The binder, a nanobody, covered a surface of helices and adjoining loops on ClpL, the ATP-binding subunit of an ATP-dependent protease from Lactobacillaceae. That surface mixed hydrophobic side chains with acidic and basic ones. Every structure and binding outcome described here was computed, and none was measured.

Target sequence: MEFSHLTKQDLSQIVDLLLADVQKTLAKKSIKLEVTKAAKDWLMEQGYDEAMGARPLRRVIEQQIRDKVTDFYLDHLDVKNLKADLVDGEIVISAA

Starting nanobody: EVQLVESGGGLVQAGGSLRLSCVASGISSRLLLTAWYRQPPGNERDWVATIAVASINYADSVKGRFTVSRDNAKNTLYLQMNSLEPEDTATYYCWDELDDIWGQGTLVTVSS

The predicted pose of the binder on its target:
Amino acid sequence: MEFSHLTKQDLSQIVDLLLADVQKTLAKKSIKLEVTKAAKDWLMEQGYDEAMGARPLRRVIEQQIRDKVTDFYLDHLDVKNLKADLVDGEIVISAA
Amino acid sequence: EVQLVESGGGLVQAGGSLRLSCVASGISSRLLLTAWYRQPPGNERDWVATIAVASINYADSVKGRFTVSRDNAKNTLYLQMNSLEPEDTATYYCWDELDDIWGQGTLVTVSS
């Protein structure tokens, strides 16, 4: 039976690295994405589960950050500074 | 898609050493959270060690004898196994937890 042996510090650093990959891809389009501490903490919480370990993490970041930023960008092509923040229990993308 | 390939297994006498490799390939492979597991003949898989960004953790049965390391430039995880015992006989697997991908395994046989 496979169990995660992951500390909270490791999870935080993994999330930072995965978010940096998203930010790097966006920078190629001259888009700067800020992710607030509240948003990051929420991503860590949603992306980790004692039964599943960190298996959900990549999907959560894809769905909640990358996909939402893409949707926002396509509707707001003139906005180049974006923010991902936790608002009323969900990740919201806005102009920074 | 991420693929993992283990190598370095073989037959070794008790007290000997082996170094296993796990090479990751694929579009987004970074080995950020990976582990070694082993499956002794006729038994379930047992956790051996986990390597993450900041930490490495080992099962009690291998502490002091096994060392995990990572070479990011080669996308390769290593398992150095020293002071091998017959109880270490197993198929050794690497696991990428973030992508939930297993290698096909490499057989280690330790003779007494």
């Amino acid at each position: 039976m496979e169990f995660s042996h992951l500390t909270k510090q490791d999870l935080s650093q993994i999330v930072d690295l995965l978010l940096a990959d998203v930010q790097k891809t966006l920078a190629k389009k001259s888009i700067k994405l800020e992710v607030t501490k509240a948003a990051k903490d929420w991503l860590m919480e949603q992306g980790y589960d004692e039964a599943m370990g960190a298996r959900p993490l990549r999907r959560v970041i894809e769905q909640q950050i990358r996909d939402k930023v893409t949707d926002f960008y396509l509707d707001h092509l003139d906005v180049k500074n974006l923010k991902a923040d936790l608002v009323d229990g969900e990740i919201v993308i806005s102009a920074a | 898609e991420v693929q993992l390939v283990e190598s370095g297994g073989g037959l070794v006498q008790a007290g000997g050493s082996l170094r296993l490799s796990c090479v990751a390939s694929g579009i987004s492979s970074r080995l950020l959270l990976t582990a070694w597991y082993r499956q002794p003949p006729g038994n379930e898989r047992d956790w051996v060690a986990t390597i993450a960004v900041a930490s490495i953790n080992y099962a009690d049965s291998v502490k002091g004898r096994f060392t995990v390391s990572r070479d990011n430039a080669k996308n390769t995880l290593y398992l150095q196994m020293n002071s091998l015992e017959p109880e270490d006989t197993a198929t050794y697997y690497c696991w990428d937890e973030l992508d939930d991908i297993w290698g096909q395994g490499t057989l280690v046989t330790v003779s007494s």

Residues are numbered sequentially along each chain, not by an antibody scheme. Each round added mutations to the incumbent, the best design up to that point.

## Round 1: A54P + S55T

Both mutations lay in CDR2. The binder's Ala54 and Ser55 hydrogen-bonded to target Asp10 through their backbones, and Ser55 also used its side chain. In our computational screen, the pair was predicted to strengthen binding, and it became the incumbent.

Pro54, lacking a backbone NH, gave up its bond and only grazed target Gln13. Thr55 packed on Asp10 and hydrogen-bonded to both Asp10 and Gln13. Proline may have stiffened the loop while threonine engaged more of the helix, but their contributions could not be separated.

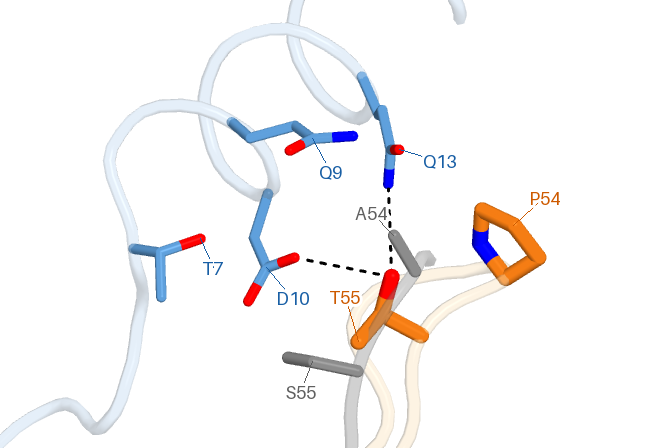
S55T and A54P near target Thr7, Gln9, Asp10 and Gln13, with old side chains gray, new ones orange and target residues blue. The close-ups each come from a single predicted structure, whose polar contacts are dashed; the text goes by what most predictions agree on, which may be fewer bonds.

## Round 2: R30Q + N57H + D100W

The binder's Arg30 in CDR1 formed a salt bridge with target Asp21, Asn57 in CDR2 brushed target His5 and Asp10, and Asp100 in CDR3 packed and paired with target Arg55. My read on the trio was a probable gain in predicted affinity, and all three were carried forward.

Gln30 hydrogen-bonded to Asp21, His57 bonded to and packed on Asp10, and Trp100 lay against target Phe3, Met52 and Arg55. Exposed salt bridges often contribute little because water competes for them, so burying nonpolar surface under tryptophan may have been a good trade.

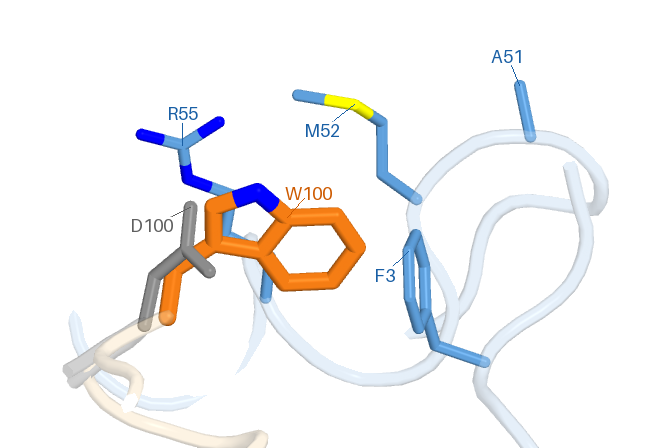
D100W with target Phe3, Ala51, Met52 and Arg55.

## Round 3: E97S + D99E

In CDR3, the binder's Glu97 hydrogen-bonded to target Ser4 and the backbone of target Ala54, packing on both and on Gly53. Its neighbor Asp99 formed a salt bridge with target Arg58. The takeaway was that modelled binding deteriorated, so the incumbent stayed.

Glu99 preserved the salt bridge, but Ser97 scarcely reached target Ala54 and Arg55. Serine was probably too short to link the target's two loops as glutamate had.

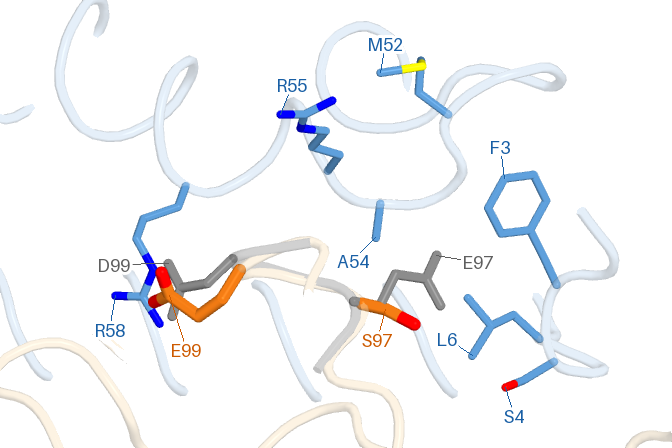
E97S and D99E with target residues including Ser4, Ala54, Arg55 and Arg58.

## Round 4: E97R + D99F

The same binder positions changed again: Glu97, which linked target Ser4 and Ala54, and Asp99, the partner of target Arg58. Placed in the incumbent, this pair seemed strongly unfavorable to predicted binding and was dropped.

Arg97 made only glancing contacts, and Phe99 packed on Arg58 without a charge to pair with it. The binder's Trp100 and Trp102 also came off target Phe3. Arginine cannot replace glutamate as a hydrogen-bond acceptor, which likely compounded the loss of the salt bridge.

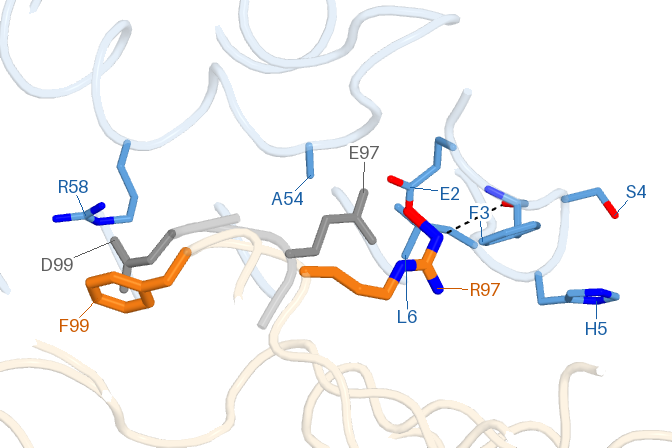
E97R and D99F with target residues including Phe3, Ser4, Ala54 and Arg58.

## Round 5: T50D + V53I

In CDR2, the binder's Thr50 lightly touched target His5, and Val53 packed on target Leu17. Judged against the incumbent, the pair gave sharply diminished binding in the prediction and was discarded.

The variant could not be placed reliably on the target, so no contacts explained the result. A partly buried charge at 50 or crowding at 53 were only guesses.

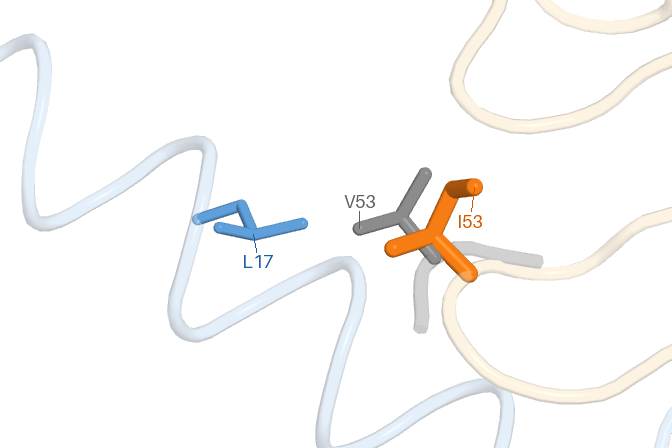
V53I beside target Leu17.

## Round 6: L33F + D99E + W100D

The binder's Leu33 in CDR1 rested on target Leu6, Asp99 paired with target Arg58, and Trp100 covered target Phe3, Met52 and Arg55. The screen predicted much weaker binding, and the incumbent stood.

No trustworthy complex emerged. Glu99 had kept its salt bridge in round 3, so suspicion fell more on the lost tryptophan or the bulkier ring at 33.

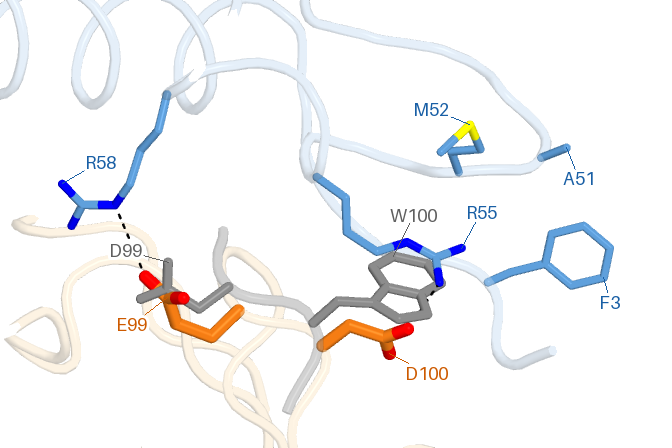
W100D and D99E with target Phe3, Ala51, Met52, Arg55 and Arg58.

## Round 7: Q30Y + L98W

The binder's Gln30 hydrogen-bonded to target Asp21, while Leu98 in CDR3 packed on target Ala54 and Leu57. I read this pair as a probable large loss in computed affinity, and it was not kept.

The binding mode was uncertain. Tryptophan may have overfilled a hydrophobic recess that accommodated leucine, though Tyr30 could also have been responsible.

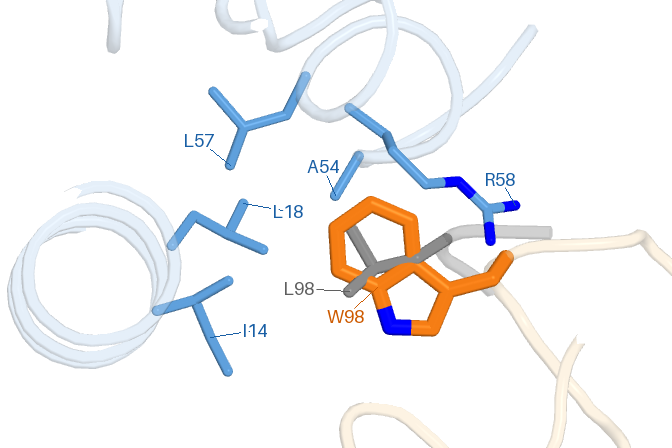
L98W with target Ile14, Leu18, Ala54, Leu57 and Arg58.

## Round 8: E97D + D99L

These mutations shortened the binder's Glu97, held between target Ser4 and Ala54, and removed the charge that Asp99 offered target Arg58. The upshot was a steep deterioration in modelled binding, leaving the incumbent in place.

Asp97 kept the bond to Ser4 but lost the one to Ala54, while its backbone bonded to that of target Arg55. Leu99 found no stable partner. Retaining the charge at 97 did not rescue the pair, perhaps because reach mattered too, or because the Arg58 salt bridge was gone.

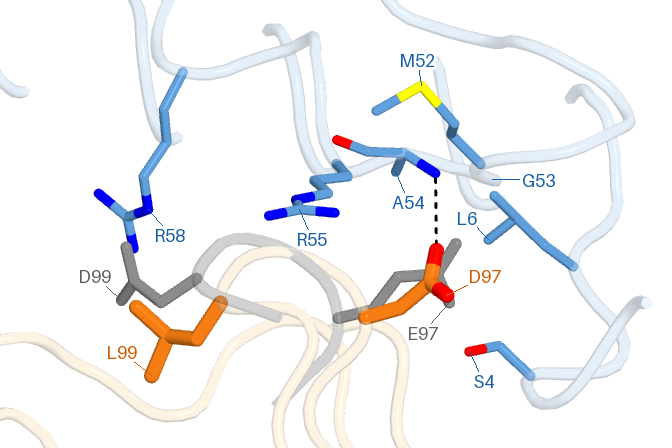
E97D and D99L with target residues including Ser4, Ala54, Arg55 and Arg58.

## Round 9: S28G + T34V

In CDR1, the binder's Ser28 made a backbone hydrogen bond to target Arg58, and Thr34 had no consistent target contact. In the incumbent's setting, the pair appeared favorable to predicted binding, and both mutations were adopted.

Gly28 merely skimmed Arg58 and Val34 stayed off the target, but the binder's Leu98 gained packing on target Ile14 and Arg58. The benefit was probably indirect. Glycine allows unusual backbone angles and valine suits a β-strand, so either might have helped the loops settle.

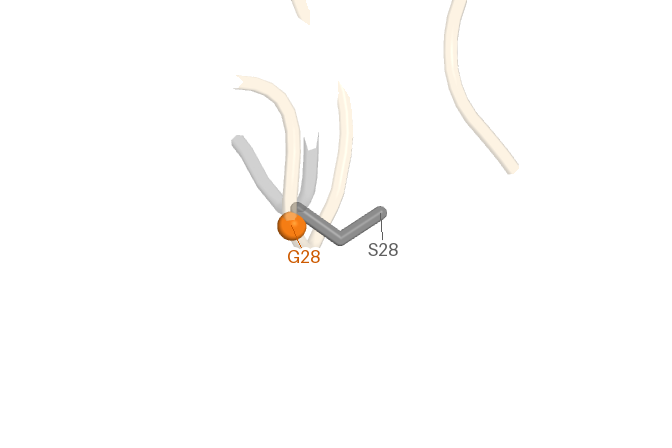
S28G, with no target residue close enough to be drawn.

## Round 10: L33R + L98I

The binder's Leu33 packed on target Leu6, and Leu98 now sat against target Ile14, Ala54, Leu57 and Arg58. Relative to the incumbent, the pair conferred greatly diminished predicted binding and was set aside.

The modelling gave no dependable pose. Arginine would have brought a charge into hydrophobic surroundings, and isoleucine, branching nearer the backbone, may have fitted differently from leucine.

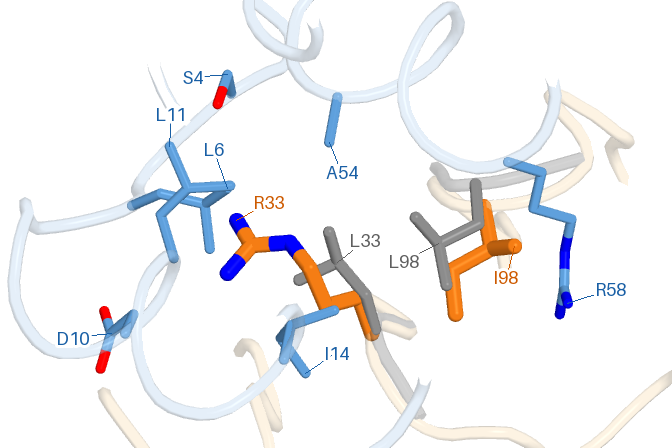
L98I and L33R laid onto the earlier design's pose, with target residues including Leu6, Ile14, Ala54 and Arg58.

## Round 11: P54G + W100D

The binder's Pro54 had come to pack on target Gln13, and Trp100 lay on target Phe3, Met52 and Arg55. Our screen predicted that the pair would weaken binding greatly, so neither mutation was retained.

Gly54 made no lasting contact, and the binder's Thr55 lost its bond to Gln13. Asp100 restored the Arg55 salt bridge but left Phe3 and Met52. Charge pairing apparently did not make up for lost packing and a more flexible CDR2.

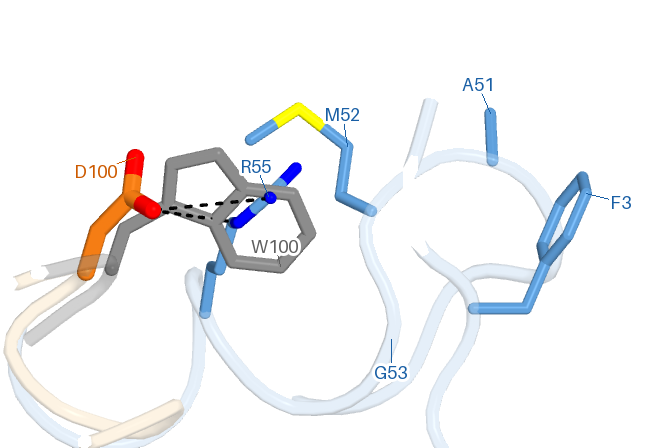
W100D with target Phe3, Ala51, Met52, Gly53 and Arg55.

## Round 12: L33P + V53S

Both replaced binder residues were hydrophobic, Leu33 touching target Leu6 and Val53 touching target Leu17. My reading was that computed affinity probably fell a long way, and the incumbent remained.

Pro33 packed on Leu6 and target Ile14, but Ser53 left Leu17. The binder's Gln30 also lost its hydrogen bonds to target Asp21 and Arg58. Proline may have distorted CDR1, while serine offered Leu17 little nonpolar surface.

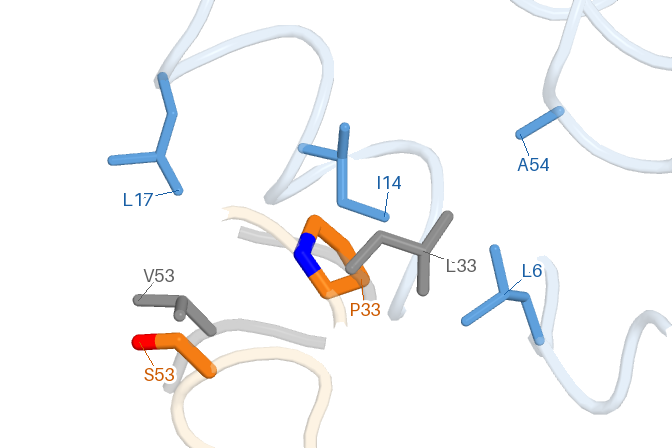
L33P and V53S with target Leu6, Ile14, Leu17 and Ala54.

## Round 13: T50A + E97N

The binder's Thr50 only skirted target His5, whereas Glu97 bonded to target Ser4 and Ala54. The takeaway here was markedly poorer modelled binding, and the pair was rejected.

Ala50 packed on target Phe3. Asn97 packed on Phe3 and Gly53 and bonded to the backbone of target Met52 and Ala54, but let go of Ser4. The binder's Tyr37 lost its backbone bond with Phe3, and Trp102 its packing there. The new contacts may have come at the cost of unseating the target's N-terminal loop.

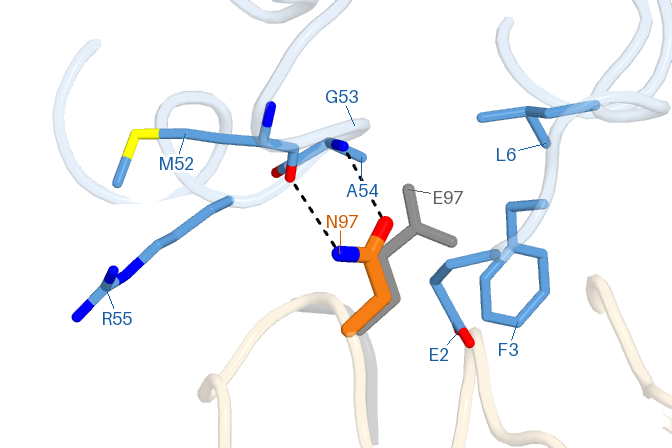
E97N with target residues including Phe3, Met52, Gly53 and Ala54.

## Round 14: W95Y + L98E

In CDR3, the binder's Trp95 packed on target Phe3, and Leu98 on target Ile14, Ala54, Leu57 and Arg58. Added to the incumbent, the pair looked highly unfavorable to predicted binding and went no further.

No convincing pose was available to inspect. Burying glutamate among nonpolar residues would be costly even near Arg58, though the smaller ring at 95 may have contributed.

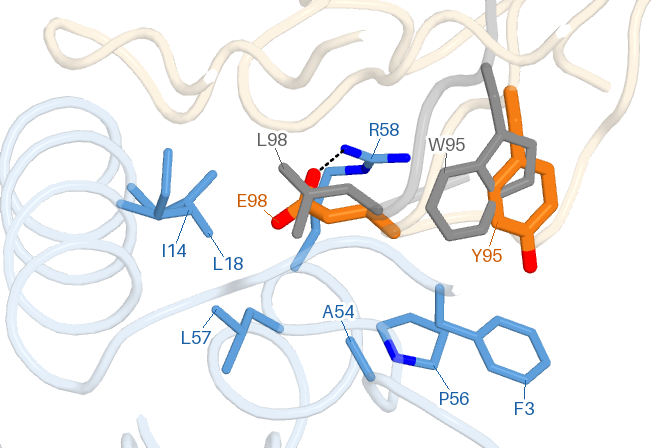
L98E and W95Y with target residues including Phe3, Ile14, Leu57 and Arg58.

## Round 15: E97K + W100D

These mutations replaced the binder's Glu97, bonded to target Ser4 and Ala54, and Trp100, packed on target Phe3, Met52 and Arg55. Measured against the incumbent's prediction, computed binding was far poorer, and both were dropped.

Lys97 formed a salt bridge with target Glu2, and Asp100 with Arg55. However, the former contacts with Ser4, Ala54, Phe3 and Met52 disappeared, as did the bonds from the binder's Tyr37 to the target's backbone. Surface charge pairs again seemed a poor substitute for close fit.

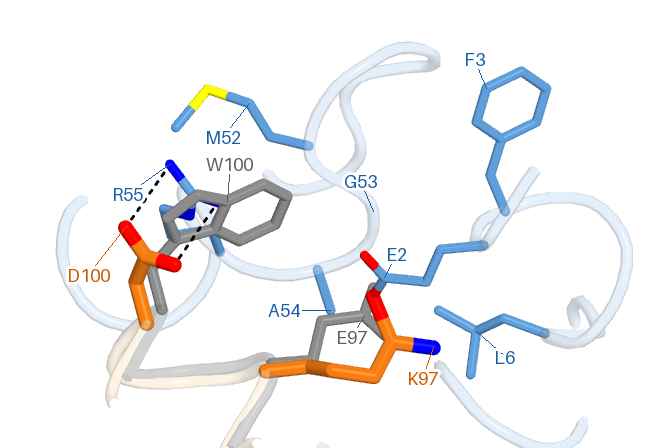
E97K and W100D with target residues including Glu2, Phe3, Met52 and Arg55.

## Round 16: V53P + P54A

This pair moved the proline one position earlier in CDR2, where the binder's Val53 packed on target Leu17 and Pro54 on target Gln13. The screen predicted a large weakening of binding, and the incumbent was unchanged.

Pro53 packed on target Asp10, Gln13 and Ile14 instead of Leu17. The binder's Ala54 and Thr55 bonded to Asp10, but Thr55 released Gln13 and Ala52 came off Ile14. The loop had apparently shifted along the helix, and its added hydrogen bonds did not compensate.

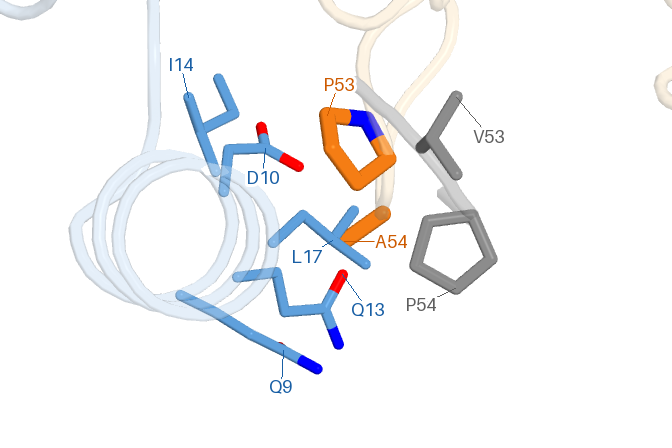
V53P and P54A with target Gln9, Asp10, Gln13, Ile14 and Leu17.

## Round 17: V53I + P54K + L98Y

The binder's Val53 touched target Leu17, Pro54 touched target Gln13, and Leu98 nestled against target Ile14, Ala54, Leu57 and Arg58. My read was a probable heavy loss in predicted affinity, so none was adopted.

The complex could not be modelled with confidence, leaving the cause open. Tyrosine may have matched the recess at 98 less well than leucine, but the CDR2 changes were equally plausible causes.

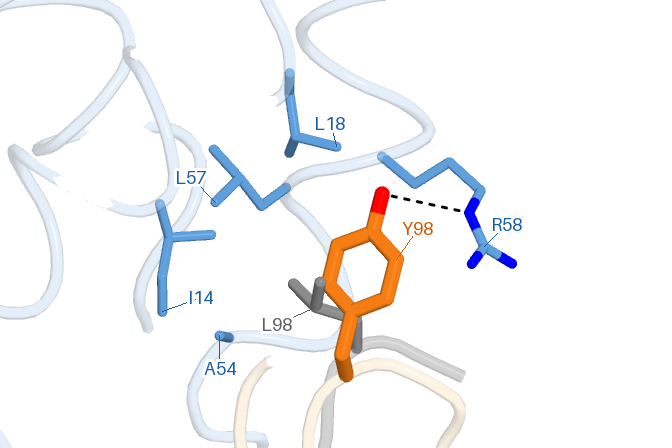
L98Y with target Ile14, Leu18, Ala54, Leu57 and Arg58.

## What the target wanted

The best design came from round 9 and carried S28G + R30Q + T34V + A54P + S55T + N57H + D100W. It was predicted to bind far better than the start, with a confidently modelled interface.

Final nanobody: EVQLVESGGGLVQAGGSLRLSCVASGIGSQLLLVAWYRQPPGNERDWVATIAVPTIHYADSVKGRFTVSRDNAKNTLYLQMNSLEPEDTATYYCWDELDWIWGQGTLVTVSS

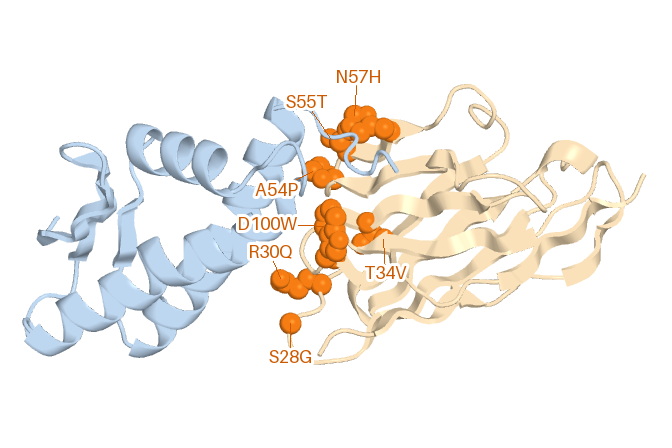
The whole final complex, with the target pale blue, the binder pale orange and side chains that differ from the start as orange spheres.

Because mutations always came in groups, the preferences at single positions remained inferences. In CDR3, the predictions favored Glu97 to span target Ser4 and Ala54, Leu98 to fill the recess by target Ile14 and Leu57, and an acid at 99 to meet target Arg58. They also favored Trp100 over target Phe3, Met52 and Arg55, with the binder's Tyr37, Trp95 and Trp102 gathered around Phe3.

Elsewhere, they favored the binder's aliphatic Leu33 and Val53 against target Leu6 and Leu17, and a rigid Pro54 by target Gln13. The binder's polar Gln30, Thr55 and His57 supplied hydrogen bonds to target Asp21, Gln13 and Asp10, respectively, while Gly28 and Val34 seemed to act indirectly.

The predictions argued against shortening or reversing the charge of Glu97, putting nonpolar residues at 99, or altering the shape or polarity of the binder's residues 33, 53 and 98. They also disfavored giving up the packing of Trp100 to regain a salt bridge.